The site posed an awkward chemical problem: its few hydrophobic side chains lay among flexible, positively charged lysines and arginines and stretches of exposed backbone. A binder had to cover the greasy parts without stranding the polar groups away from water. The target was the integrase zinc-binding domain-containing protein from Amphiamblys sp. WSBS2006, possibly just one domain of it.

Target sequence: MPFAWTASALKELIVFLKTGKHQPLRSKEQRKATVRRANSFRLQETALLYFWKKEKSWRRVYLEEEAADKKAHLEEIHRRGHAGHIATRKAAAEEIYPVRDSEIEEVISECRVCDHKGKR

Starting minibinder, 67 residues: QLSPSEESLELFQQVQERFRARALAAGASPNEAAMRLQEFRGKLSPIYLREDEEARREMRAILAALQ

In silico complex, binder last:
């Protein structure tokens, strides 16, 4: 079964990364899957990072309750060049995983600079 | 009485717990200890996943070395 990127699943993974402890009542196969999955993640202080094999680089993963922090990060990325949707999404994907189109559209729609320039 | 699979899991947990405890006792911050444990687990996990008697023996030796 593929790993679900829910807040609950990510929090379980963070506990495992910090302590090596599995959640209670996990089956043998679930425990092995967690061990293998953990190889694609690391914690740097409190920041959860995911290894993107395609580009062999680490991406910041935000929990659901960290939505405001994620938005601030996306805003900072957009402000670097006030680029349109495609370019902003491309830049964001180098630093954040996952990145949703709706999140990019929200950031651009709220940008005062892009509103004045009529960016697409 | 623990099954071989249950013993492997218990050894995996004990080794990690002792490793972390030693790092903290040596003065590592919680963040530092977690980072060191993550690196150590990268080497421990392939042993644990074998789930054979040699792997359990290796983990028992590691656990003893971490006393």
């Amino acid at each position: 079964m593929p790993f679900a990127w829910t807040a609950s699943a990510l929090k379980e993974l963070i506990v495992f990364l910090k302590t090596g402890k599995h959640q209670p009542l996990r089956s043998k196969e679930q425990r092995k899957a967690t061990v293998r999955r953990a190889n694609s993640f690391r914690l740097q202080e409190t920041a959860l990072l995911y290894f993107w094999k395609k580009e062999k680089s680490w991406r910041r993963v935000y929990l659901e309750e960290e939505a405001a922090d994620k938005k601030a990060h996306l805003e900072e990325i957009h402000r670097r060049g006030h680029a349109g949707h495609i370019a902003t999404r491309k830049a964001a994907a180098e630093e954040i995983y996952p990145v949703r189109d709706s999140e990019i559209e929200e950031v651009i729609s709220e940008c005062r600079v892009c509103d004045h320039k009529g960016k697409r | 009485q623990l099954s071989p699979s249950e013993e492997s899991l218990e050894l995996f947990q004990q080794v990690q717990e002792r490793f972390r405890a030693r790092a903290l006792a040596a003065g590592a911050s919680p963040n530092e200890a977690a980072m060191r444990l993550q690196e150590f687990r990268g080497k421990l996990s392939p042993i644990y996943l074998r789930e054979d008697e040699e792997a359990r023996r290796e983990m028992r030796a590691i656990l003893a070395a971490l006393q």

All structures and outcomes here were computed from predictions of the binding interface, and none was measured.

At the start, the binder's first helix laid Leu9 on target Arg31 and Phe12 on target Val35. Its second helix met the target around Phe16 to Thr19, Val35, Arg42 and Leu43, and a loop placed binder Glu51 against target Lys32. Each swap was made on the best design so far.

Trial 1 swapped leucine 37 to alanine, and what it produced was essentially unaltered predicted binding. The leucine, on the second helix, had rested on target Thr19, whereas alanine made no lasting contact. Binder Arg20 gained a hydrogen bond to the backbone of target Lys18, and binder Arg41 lost its bond to target Phe16. The leucine's contact seemed dispensable or compensated, and the swap was not kept.

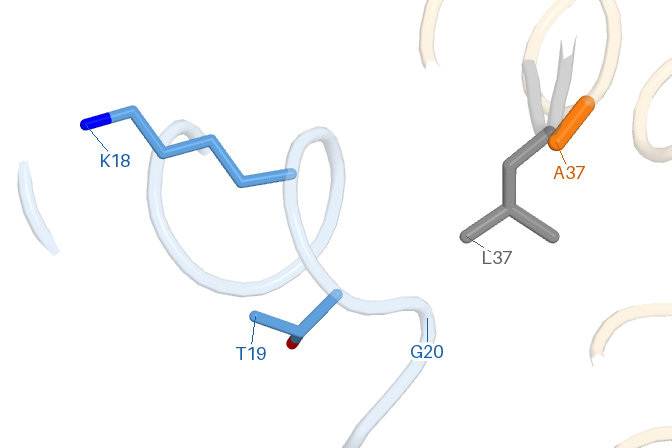
Leucine 37 to alanine near target Lys18, Thr19 and Gly20, with the old side chain gray, the new one orange and target residues blue. Here and below, any dashes link polar atoms that lie close in one sampled model; the text follows the consensus of the predictions, so the two can differ.

In trial 2, glutamine 13 to valine rendered the modelled binder less sticky toward the target. The glutamine, on the first helix, had only grazed target Gly20 and His22, yet the variant could not be placed reliably. So faint a contact did not explain the loss, though valine's poor fit to helices may have contributed.

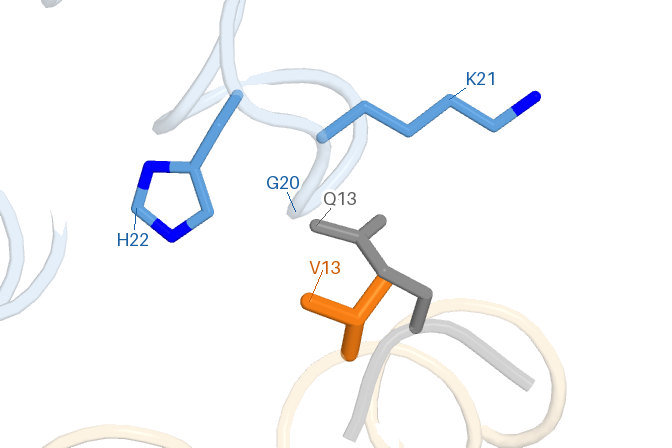
Glutamine 13 to valine near target Gly20, Lys21 and His22.

I'd call trial 3, arginine 41 to glycine, a heavy loser for predicted binding. From the second helix, the arginine had lain against target Phe16 and Leu17 and hydrogen-bonded to their backbone. With glycine, no dependable binding arrangement emerged. Arginine is a good donor to exposed carbonyl oxygens, so removing it probably took away an anchor.

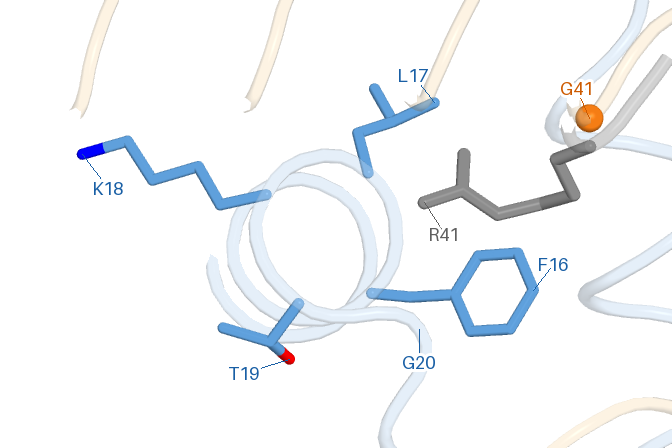
Arginine 41 to glycine beside target Phe16 through Gly20.

Trial 4 changed glutamine 38 to tyrosine and produced weaker computed binding. This second-helix glutamine had fitted against target Arg42 and Leu43, hydrogen-bonding to the latter's backbone. The variant's placement was uncertain, plausibly because a bulky ring could not reproduce the slim amide's geometry.

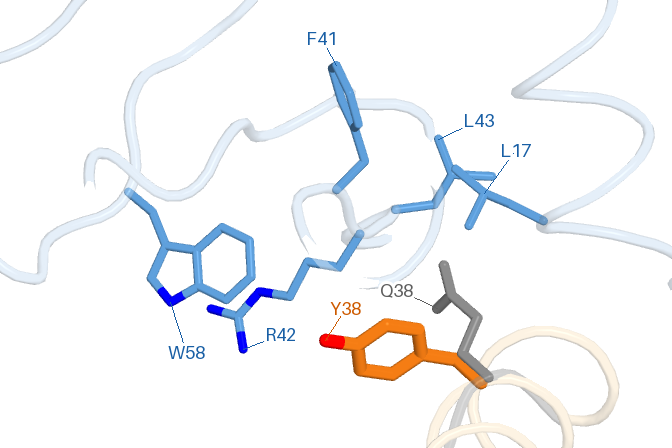
Glutamine 38 to tyrosine among target Leu17, Phe41, Arg42, Leu43 and Trp58.

In trial 5, leucine 9 to isoleucine left the binder about as sticky as before in the prediction. Isoleucine kept the contact with target Arg31 and also reached target Lys28. More nonpolar contact with these charged residues apparently added little, and the starting design remained the best so far.

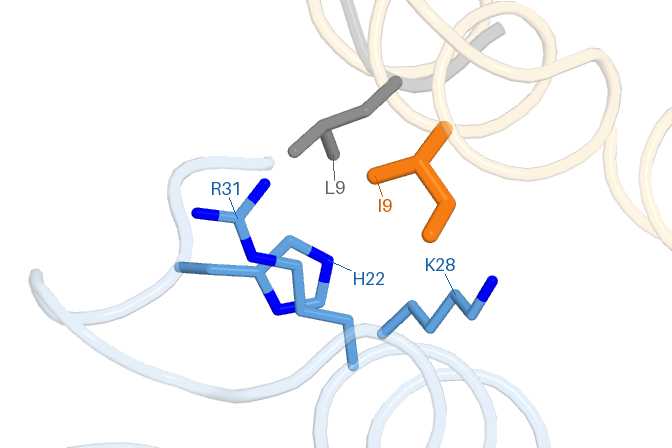
Leucine 9 to isoleucine near target His22, Lys28 and Arg31.

Trial 6, leucine 9 to histidine, was a big winner for predicted binding. Histidine lay against target Arg31 as leucine had, but also hydrogen-bonded to it. Elsewhere, binder Ser5 gained a hydrogen bond to target Lys28, and binder Gln38 met target Leu17. An uncharged histidine can accept a hydrogen bond from arginine, which neither leucine nor isoleucine can do with its side chain, and this may have made the difference. The swap was carried forward.

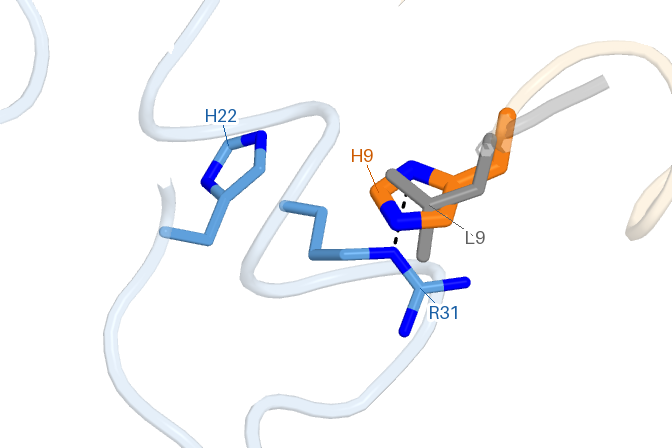
Leucine 9 to histidine near target His22 and Arg31.

What arginine 41 to tyrosine produced in trial 7 was much weaker predicted binding. The arginine's hold on the backbone of target Phe16 and Leu17 gave way to a complex too uncertain to interpret. Since a large ring fared as poorly as glycine, the position seemed to need arginine's reach and hydrogen-bond donors more than bulk.

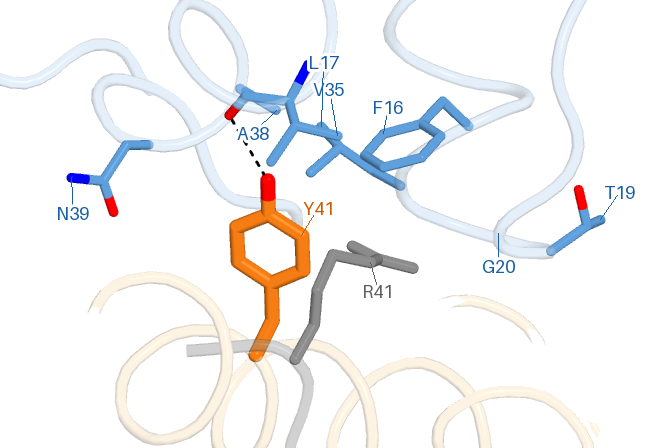
Arginine 41 to tyrosine, with target residues including Phe16, Leu17, Val35 and Asn39.

In trial 8, alanine 34 to threonine made the modelled binder stickier. Both residues sat against target Lys18 from the second helix, but the branched threonine may have fitted more snugly. Binder Arg20 gained a hydrogen bond to that lysine's backbone, while binder Gln38 lost touch with target Leu17. The same bond had appeared without benefit in trial 1, making it a doubtful explanation alone. Thr34 joined His9 in the best design so far.

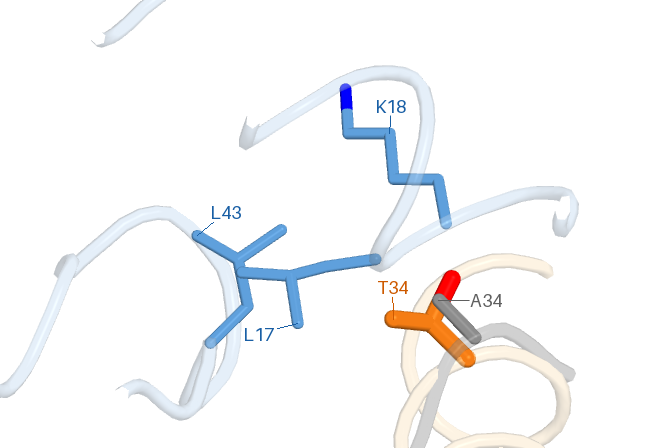
Alanine 34 to threonine near target Leu17, Lys18 and Leu43.

Trial 9 repeated glutamine 38 to tyrosine on this new background, and I'd call it a serious loser for expected binding. Where glutamine had bonded to the backbone of target Leu43, tyrosine again left the binder without a trustworthy placement. Losses on both backgrounds strengthened the case for the amide.

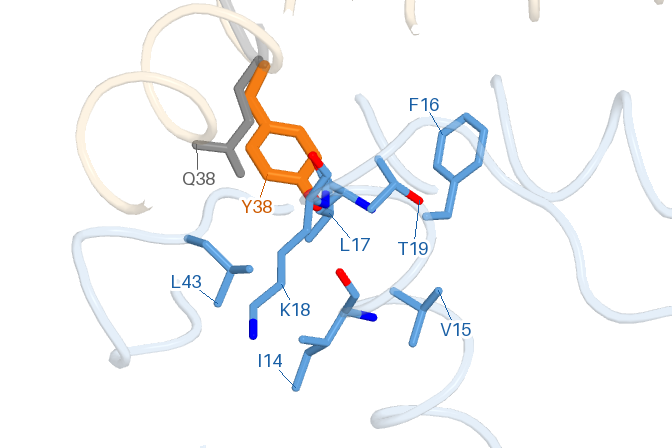
Glutamine 38 to tyrosine, laid onto the earlier design's pose, near target Ile14 through Thr19 and Leu43.

Trial 10, asparagine 31 to tyrosine, produced little change in computed binding. The asparagine, on the second helix, had touched target Glu45, and the ring extended that contact to target Thr46. Meanwhile binder Glu51 lost its salt bridge to target Lys32. These changes may have cancelled or mattered little, and the asparagine stayed.

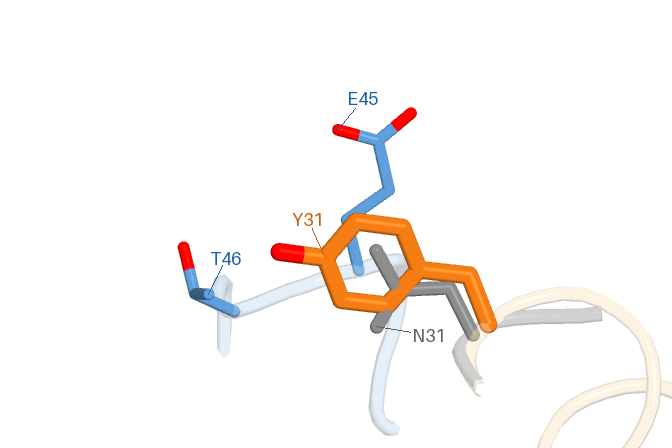
Asparagine 31 to tyrosine beside target Glu45 and Thr46.

In trial 11, glutamine 16 to proline rendered the binder far less sticky in the prediction. The glutamine had leaned on target Gly20, but proline found no stable partner and the binder shifted. Binder Arg20 and Thr34 lost target Lys18, and binder Leu37 lost target Thr19, while binder Ser45 gained a hydrogen bond to target Asn39. Proline lacks the backbone hydrogen that helices rely on, so it probably distorted the first helix.

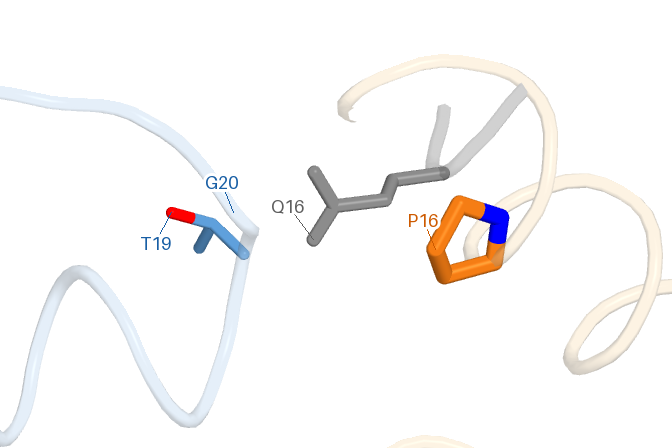
Glutamine 16 to proline near target Thr19 and Gly20.

Trial 12, leucine 37 to histidine, was a loser by a wide margin for predicted binding. Histidine still touched target Thr19, and binder Gln13 gained a hydrogen bond to the backbone of target Gly20. However, binder Phe12 came away from target Phe16, and binder Thr34 from target Lys18. Because alanine had been tolerated earlier, the likelier trouble was a rigid polar ring disturbing nearby packing.

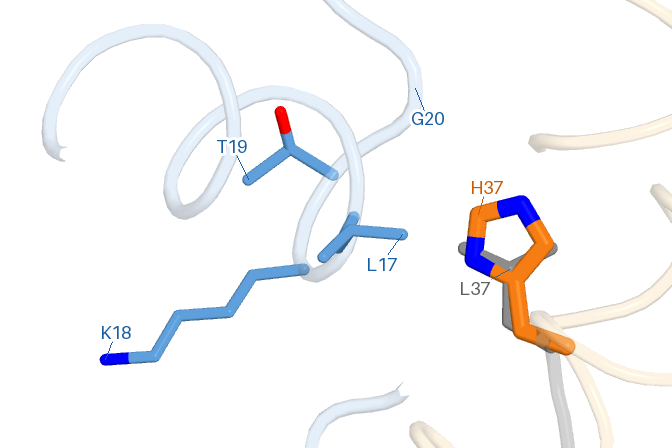
Leucine 37 to histidine beside target Leu17 through Gly20.

Trial 13 swapped glutamate 51 to valine and produced much weaker modelled binding. In the best design so far, this loop glutamate formed salt bridges with target Lys28 and Lys32. Valine merely brushed the latter, and binder Ser5 lost contact with the former. The lysines had presumably lost a useful countercharge.

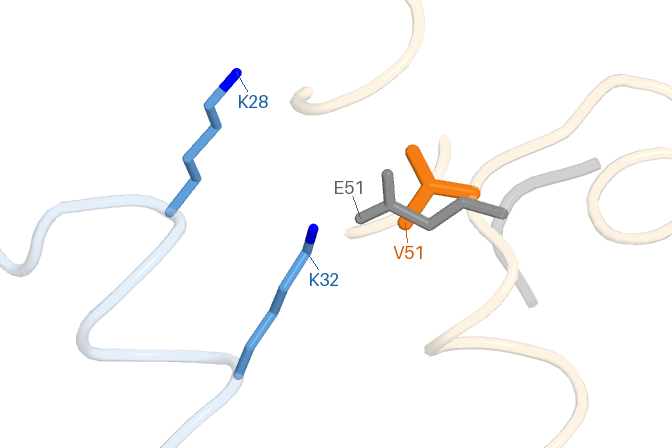
Glutamate 51 to valine near target Lys28 and Lys32.

In trial 14, threonine 34 to valine left the modelled binder neither appreciably more nor less sticky. The similarly shaped valine kept the contact with target Lys18, though binder Arg20 lost its backbone hydrogen bond there. This suggested that a small branched shape mattered more than that bond or the hydroxyl. Threonine was retained.

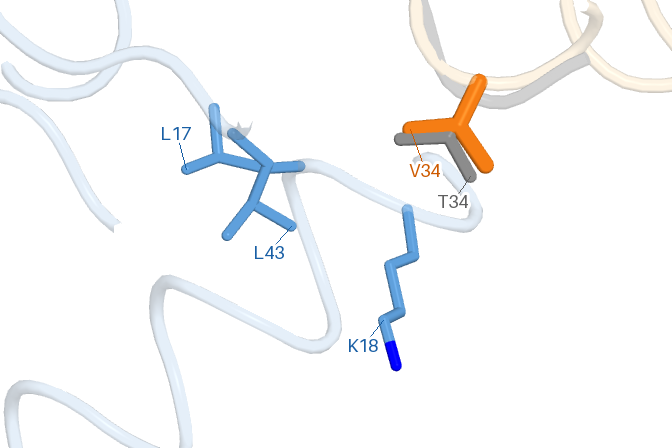
Threonine 34 to valine near target Leu17, Lys18 and Leu43.

I'd call trial 15, glutamate 51 to aspartate, neutral for predicted binding. The shorter acid kept the salt bridge to target Lys32 but no longer paired with target Lys28. Taken with trials 10 and 13, this implied that negative charge near the lysines counted for more than any particular pairing. Glutamate stayed.

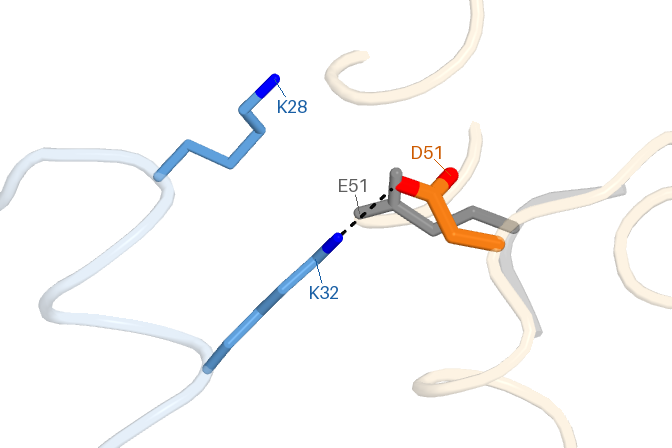
Glutamate 51 to aspartate near target Lys28 and Lys32.

What glutamine 16 to arginine produced in trial 16 was much weaker computed binding. The glutamine had nestled against target Gly20, while the variant had no reliable position on the target. Arginine suits helices, so distortion could hardly explain both this result and proline's. Its length or its charge near target Lys21 may have spoiled a close fit.

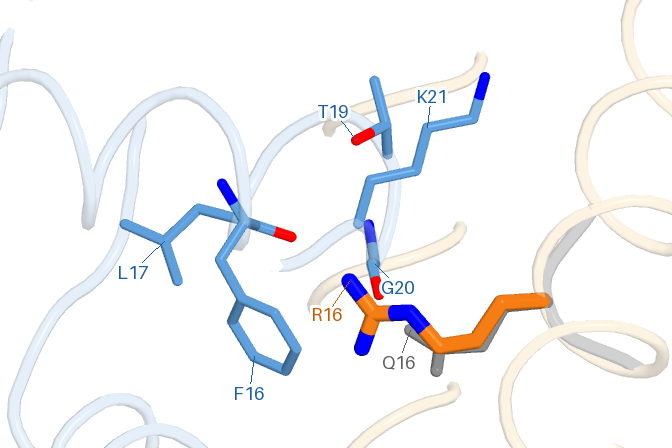
Glutamine 16 to arginine, laid onto the earlier design's pose, near target Phe16, Leu17, Thr19, Gly20 and Lys21.

The best design overall came from trial 8 and combined leucine 9 to histidine with alanine 34 to threonine. Its interface was modelled with confidence, and it was predicted to bind far better than the start.

Final sequence: QLSPSEESHELFQQVQERFRARALAAGASPNEATMRLQEFRGKLSPIYLREDEEARREMRAILAALQ

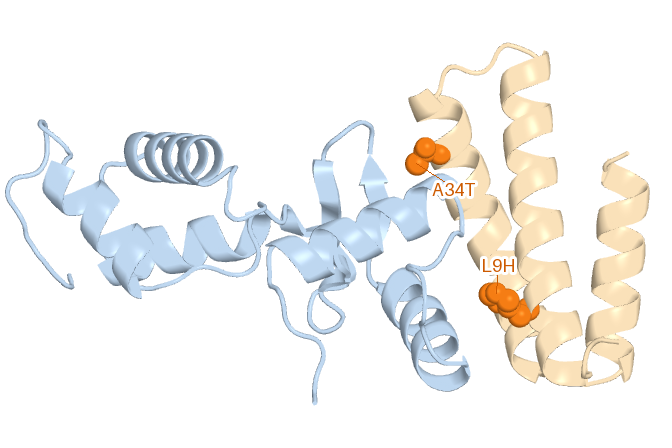
The whole final complex, with the target pale blue, the binder pale orange and the changed side chains, His9 and Thr34, as orange spheres.

The predictions favored a binder that satisfied the target's exposed backbone, with Arg41 bonding to target Phe16 and Leu17, and Gln38 to target Leu43. Along the target's positively charged helix, they favored a hydrogen-bonding histidine at binder position 9 and an acid of either length at 51. They also favored a small branched residue at binder position 34 against target Lys18, and glutamine at 16 against target Gly20. Binder Phe12, Tyr48 and Leu49 covered target Val35, though no swap tested them.

The binder swaps to avoid, by these predictions, were glycine or tyrosine at 41, tyrosine at 38, proline or arginine at 16, histidine at 37, and valine at 13 or 51. Simply touching more of the target, as isoleucine at 9 and tyrosine at 31 did, brought no predicted gain.